Substitutions in a minibinder against a Streptomyces acyl carrier protein

The target was an acyl carrier protein from an unclassified Streptomyces.

Target sequence: MDTPASPQSPRTASPQAPGTSDLITGMLVDKFEVDRAAVTPDALMTDLLVDSLMAVELAVTLKDELKVVVTEDELRELPFAEFASRVDGRRGR

Starting binder sequence: NNRLRKAIDKISRLFEKILENNYEDFFTIVLEELLEILEEAGPSEELEDIKEDVEEIRDRYDSGGVIDDESREEIRLMINAVKHVLDANQ

Here is the predicted structure of the unmutated complex.
């Protein structure tokens, strides 16, 4: 009985431009001194933005730099991966 | 008070950015942070009066109102008054 060849996982990392997650991580680290290691997919945005004004400043930065509007509820309720996915889906459209 | 002065300057800047970008969803956060500064700055008759005015605006907004032009100007004046009190206290 033949065993078919295992499918290989496609793995290509070619960072020509940062993705939305990388852009938001950079904002958190550079503007708010968040530890880069703390920015994990499951980290809650509210835990990364311990100061409520940091949340406001991130919202302003996202509109200024990415033209994306986010809500207070998203900043309060979402983990980073889902927040970044919503921002990514709103870019360019 | 240097920390409080930096905090009020940040609030002033973010308030203007919220207005320029029509981010009304974020007014509550800015108003609550202003109230926190007023509480931390300690009791004074002027700061207590400002705190009451900020609370009234916050409550109106929480009741589904909008921040109209009069309220926006009042908030600017109150932020400036807080800056003045903090500068006088050194």
């Amino acid at each position: 009985m033949d065993t078919p060849a295992s499918p290989q996982s496609p793995r290509t990392a070619s960072p020509q431009a940062p993705g939305t997650s990388d852009l938001i991580t950079g904002m958190l680290v550079d503007k708010f001194e968040v530890d880069r290691a703390a920015v994990t997919p499951d980290a809650l945005m509210t835990d990364l933005l311990v100061d409520s004004l940091m949340a406001v400043e991130l919202a302003v930065t996202l509109k200024d730099e990415l033209k994306v509007v986010v809500t207070e509820d998203e900043l309060r309720e979402l983990p980073f991966a889902e927040f970044a996915s919503r921002v990514d889906g709103r870019r360019g459209r | 008070n240097n920390r409080l002065r930096k905090a009020i300057d940040k609030i002033s800047r973010l308030f203007e950015k919220i207005l320029e970008n029509n981010y009304e969803d974020f007014f509550t956060i800015v108003l609550e942070e202003l109230l926190e500064i007023l509480e931390e700055a300690g009791p004074s008759e002027e700061l207590e009066d400002i705190k009451e005015d900020v609370e009234e605006i916050r409550d109106r907004y929480d009741s589904g109102g909008v921040i109209d032009d009069e309220s926006r100007e009042e908030i600017r004046l109150m932020i400036n008054a807080v800056k003045h009190v903090l500068d006088a206290n050194q």

All structures and outcomes here were computed predictions, and none was tested by experiment.

The first mutant combined L14V, I18V, Y23F and F26K. In the starting binder, which served as the baseline, L14 touched target L53, V56 and E57, and I18 touched target V56. Y23 hydrogen-bonded to the target's A59 backbone and lay against A59, V60, K63 and V69, while F26 covered target V56, A59, E72 and L75. Predicted binding deteriorated after these substitutions. The mutant could not be placed reliably, perhaps because smaller side chains and a new charge suited this largely hydrophobic surface poorly.

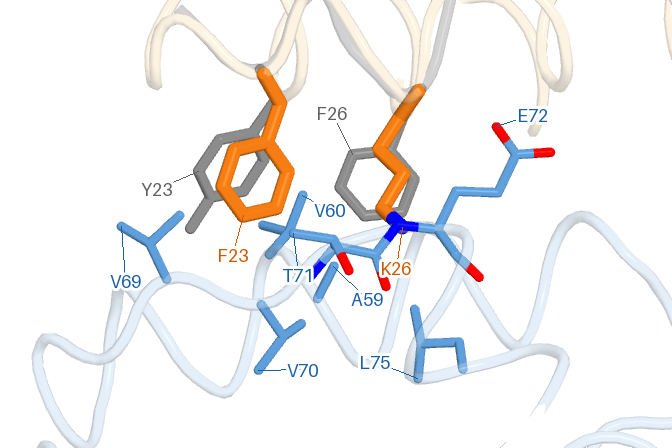
Y23F and F26K, overlaid on the baseline pose near target A59, V60 and L75, with old side chains gray, new ones orange and target residues blue. The close-ups each come from a single predicted structure, whose polar contacts are dashed; the description keeps to bonds found in a majority of the models.

The next mutant carried L14V, I18F, D25F and F26H, changing the same hydrophobic trio along with D25, which only grazed target T71 and E72. Once these were made, the modelled interaction was severely undermined. No dependable pose emerged, though a shorter residue 14 and a more polar ring at 26 plausibly weakened the cover over target V56.

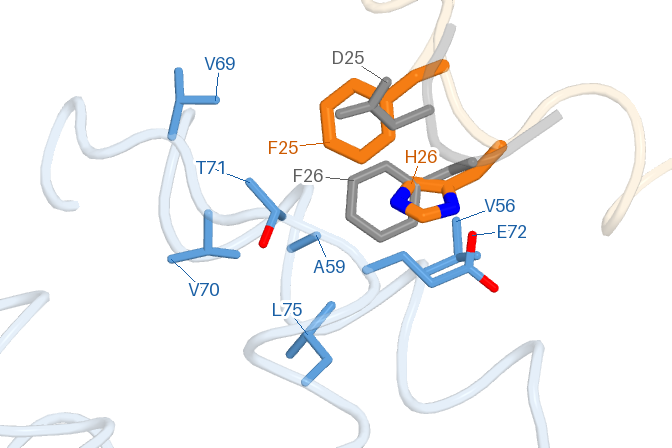
F26H and D25F near target V56, T71, E72 and L75.

L14A, N21T, I29K and E33Q followed. Besides L14, these replaced N21, which had a backbone hydrogen bond with target K63; I29, which contacted target S52, V56 and E72; and E33, which lay against target L53 near the like-charged D51. The predicted consequence was weakened binding. The pose was uncertain, and lost hydrophobic contact at 14 and 29 was one possible cause.

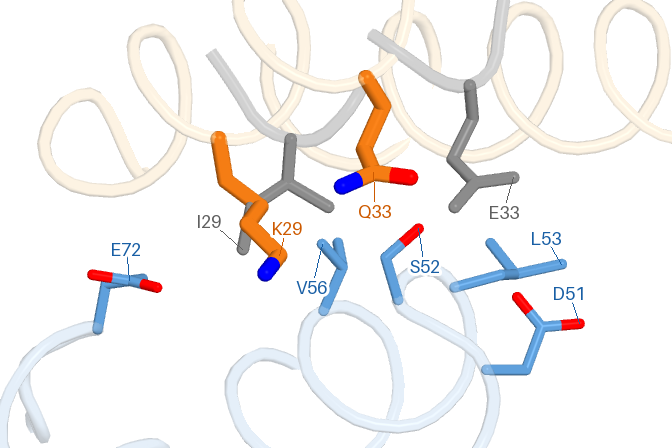
I29K and E33Q near target D51, L53, V56 and E72.

K10S, K17V, N21W and Y23Q altered N21, Y23 and two lysines. K10 had formed salt bridges with target D51 and E57 and touched L53, while K17 had rested on target V60. Computed binding deteriorated. With no trustworthy pose, the effect of removing positive charge opposite an acidic target could not be separated from the other changes.

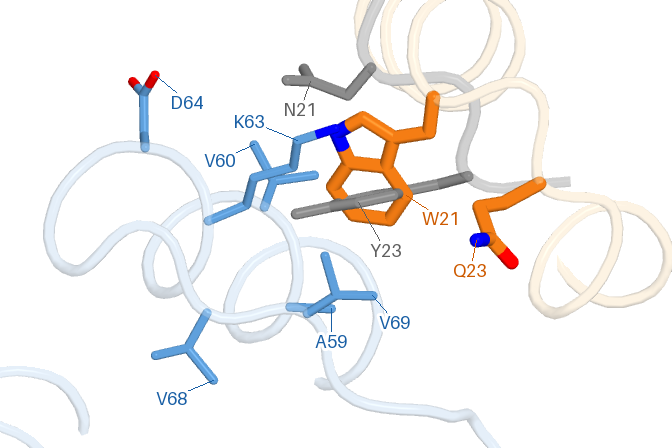
Y23Q and N21W near target A59, V60, K63 and D64.

E33L alone replaced the glutamate beside target L53 and D51. With it, the predicted interaction was undermined, and the binder had no well-defined placement. Removing a like charge and offering leucine to leucine looked sensible on paper, and the contacts left the loss unexplained.

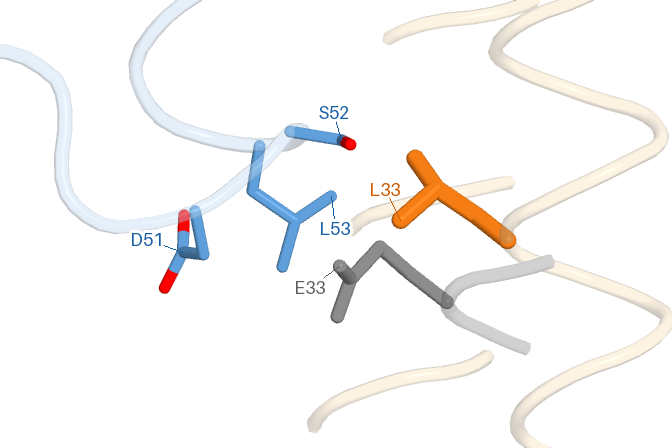
E33L near target D51, S52 and L53.

Another mutant joined I11A and R13A to F26H and E33K. I11 had touched target L53, R13 had paired with target E57, and F26 and E33 had the contacts already described. The expected consequence was greatly weakened binding, without a reliable pose. Any attraction between K33 and target D51 apparently failed to offset the other changes.

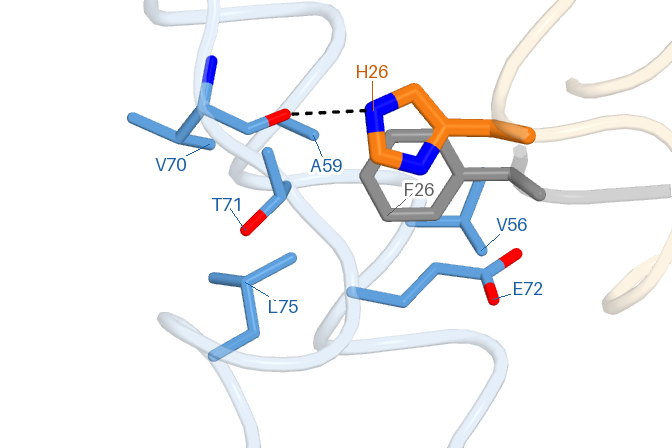
F26H near target V56, A59, E72 and L75.

N21F changed only the asparagine that met target K63. Predicted binding improved, and this mutant became the baseline. F21 lay against target V60, K63 and D64, while Y23 lost contact with V60. The ring probably buried more surface, including the valine and the hydrocarbon stem of the lysine.

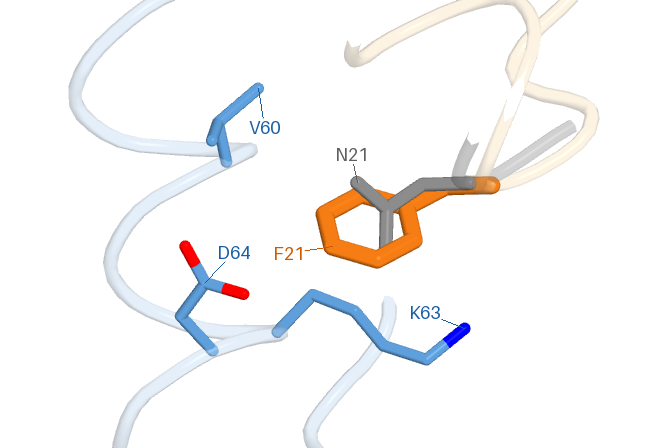
N21F near target V60, K63 and D64.

A7R, K10L, F15Y and I37V came next. Of the old residues, only K10 steadily contacted the target, at this stage through L53 and a salt bridge with E57. Once these were made, the modelled interaction was strengthened, and all were carried forward. R7 paired with target D51 and joined L10 against L53, while Y15 and V37 made no steady contact. Both K10's and R13's bridges to target E57 disappeared. Better cover of L53 and the new charge pair may have outweighed that loss, though no substitution was tested separately.

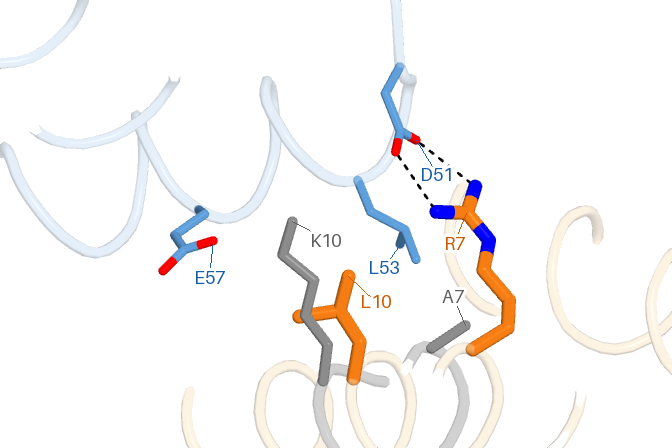
K10L and A7R near target D51, L53 and E57.

The following mutant carried K17R, Y23I, E36K and A81R. K17 had touched target V60, and Y23 now contacted target A59, K63 and V69 and hydrogen-bonded to the A59 and V70 backbone. E36 and A81 had no steady partners. The predicted consequence was greatly strengthened binding, making this the baseline. R17 retained target V60 and added a salt bridge with D64, and I23 settled against V60 and K63. F21 gained a backbone hydrogen bond with target K63, and E33 a hydrogen bond with target S52. K36 and R81 made no steady contact. Closer enclosure of V60 beside a new salt bridge was a likely explanation, but the credit belonged to the set.

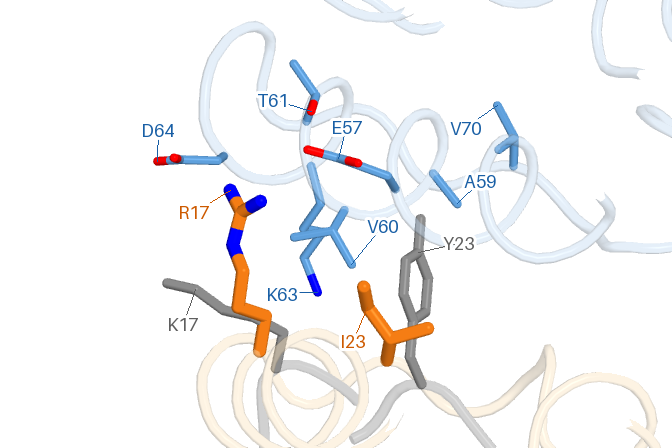
Y23I and K17R near target A59, V60, K63 and D64.

F21L, D25Q, I29T and M78L were then combined. F21 had spanned target V60, K63 and D64, D25 had hydrogen-bonded to the target's E72 backbone despite their like charges, and I29 had touched target S52, V56 and E72. M78 had no steady contact. Computed binding deteriorated. L21 no longer reached target D64, Q25 bonded to the target's V70 backbone instead, and T29 hydrogen-bonded to target E72. I11 also lost target L53. The new polar contacts probably did not repay the reduced packing.

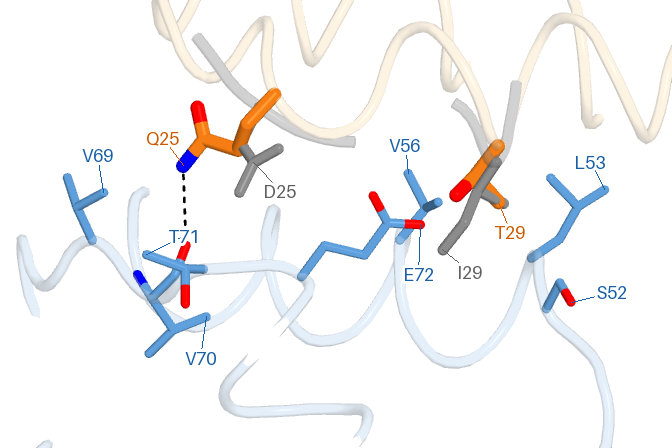
I29T and D25Q near target S52, V56, V70 and E72.

R17L alone replaced the arginine that rested on target V60 and paired with D64. With it, the predicted interaction was severely undermined. Leucine kept the V60 contact but could not form the salt bridge, and I11 lost target L53. This suggested that position 17 benefited from a charged tip as well as a hydrocarbon stem.

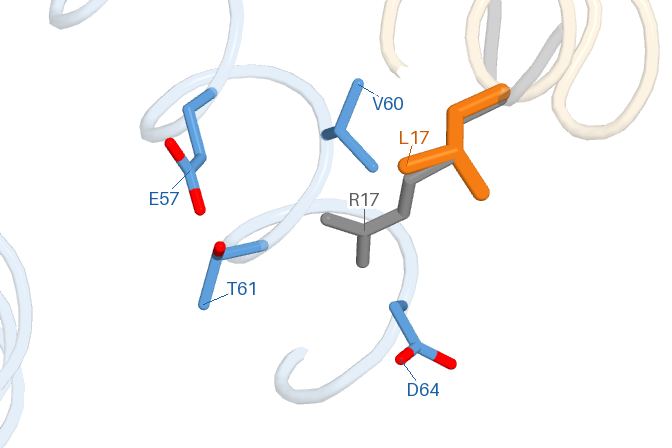
R17L near target E57, V60 and D64.

L10I swapped the leucine against target L53 for its isomer. The modelled consequence was greatly weakened binding. I10 still touched L53, and R17 even gained a salt bridge with target E57, so the contacts did not explain the drop. Isoleucine branches closer to the backbone and may have fitted this helical position less well.

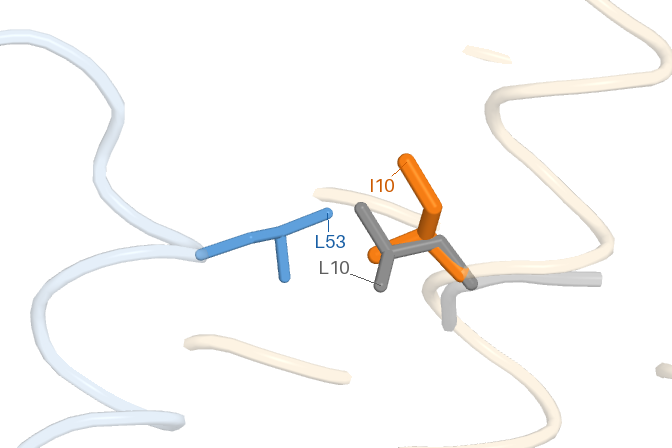
L10I beside target L53.

L14K, N22V, I29E and E33Y replaced both L14 and I29 on target V56, along with N22, which only brushed target K63, and E33, now hydrogen-bonded to target S52. Predicted binding deteriorated sharply, and no reliable pose remained. Charges beside the valine were probably costly, and E29 might also have repelled target E72.

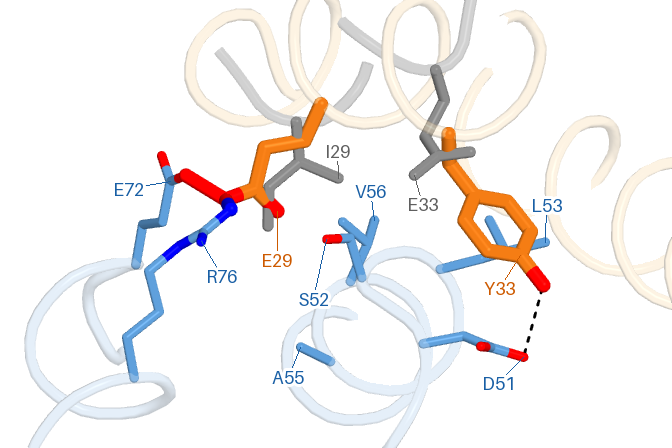
I29E and E33Y near target S52, L53, V56 and E72.

L14M, F21N, F26L and I29T changed the F21 site and much of the packing around target V56, where F26 also reached target A59, V70, T71, E72 and L75. Once these were made, the computed interaction was severely undermined. M14 lost target L53, N21 kept only the backbone bond with target K63, and L26 merely skimmed the surface. T29 hydrogen-bonded to target E72 but lost S52. Thinner packing across the interface was the likely cause.

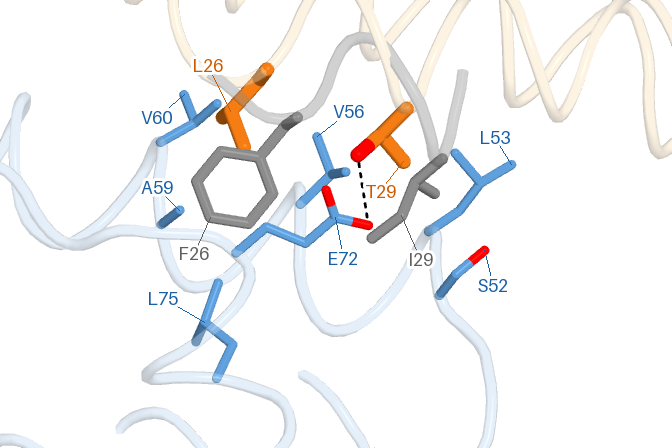
F26L and I29T near target V56, A59, E72 and L75.

L14Y, R17L, I23F and E33K altered the residues contacting target V56, D64, V60 and S52, respectively, among other partners. The predicted consequence was greatly weakened binding, with an uncertain pose. R17L and its lost salt bridge had already been costly alone, so the new rings could not be judged separately.

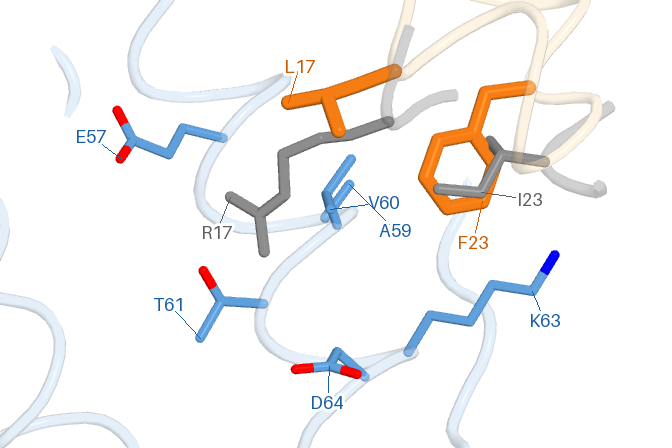
I23F and R17L near target V60, K63 and D64.

R7Y, R17Q, F21W and I29Y replaced the arginines paired with target D51 and D64, and enlarged the residues lying on target K63 and V56. Modelled binding deteriorated sharply. No dependable placement was found; losing both salt bridges, perhaps with crowding from the larger rings, could have accounted for it.

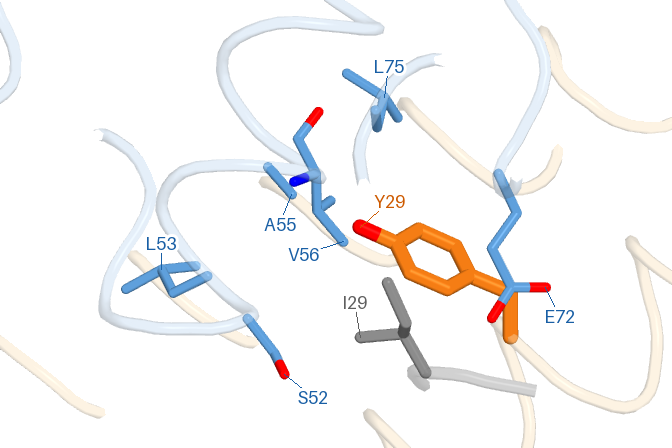
I29Y near target S52, V56 and E72.

R7H, L10Y, D25N and F26L changed the pair on target L53, including the partner of D51, and the loop residues beside target E72. With these, the predicted interaction was severely undermined. H7 lost the salt bridge and scarcely reached target L53, while L26 packed only against target A59. Y10 hydrogen-bonded to target E57 and N25 to the target's V70 backbone, but E33 lost its bond to target S52. The new hydrogen bonds apparently could not replace the charge pair and the broad phenylalanine contact.

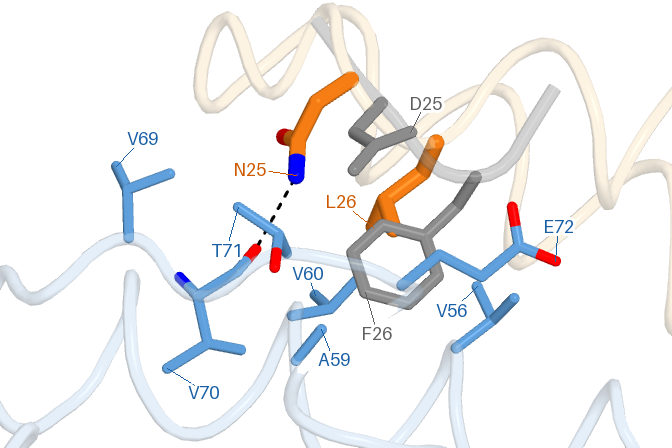
F26L and D25N near target V56, A59, V70 and E72.

The best design overall carried A7R, K10L, F15Y, K17R, N21F, Y23I, E36K, I37V and A81R. It was predicted to bind far better than the start, with a confidently modelled interface.

Final binder sequence: NNRLRKRIDLISRLYERILEFNIEDFFTIVLEELLKVLEEAGPSEELEDIKEDVEEIRDRYDSGGVIDDESREEIRLMINRVKHVLDANQ

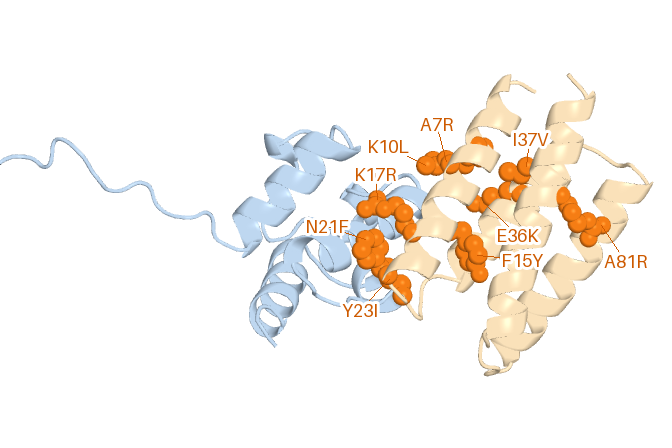
The final complex, with the target pale blue, the binder pale orange and side chains that differ from the start as orange spheres.

The predictions favored hydrophobic cover along the target helix bearing L53, V56 and V60, with a salt bridge at each end. Binder L10, I11 and L14 covered L53; L14, I18, F26 and I29 surrounded V56; and F21 and I23 lay across V60 and K63. The ring of F26 also extended toward target L75. Binder R7 and R17 supplied the positive charges for target D51 and D64, whereas bridges to target E57 appeared dispensable.

Single substitutions gave the clearest guidance, favoring phenylalanine over asparagine at binder position 21, arginine over leucine at 17, leucine over isoleucine at 10, and glutamate over leucine at 33 despite the nearby target D51. Less directly, the combined mutants argued against shrinking or charging binder positions 14, 26 and 29, and against trading hydrophobic packing for additional hydrogen bonds.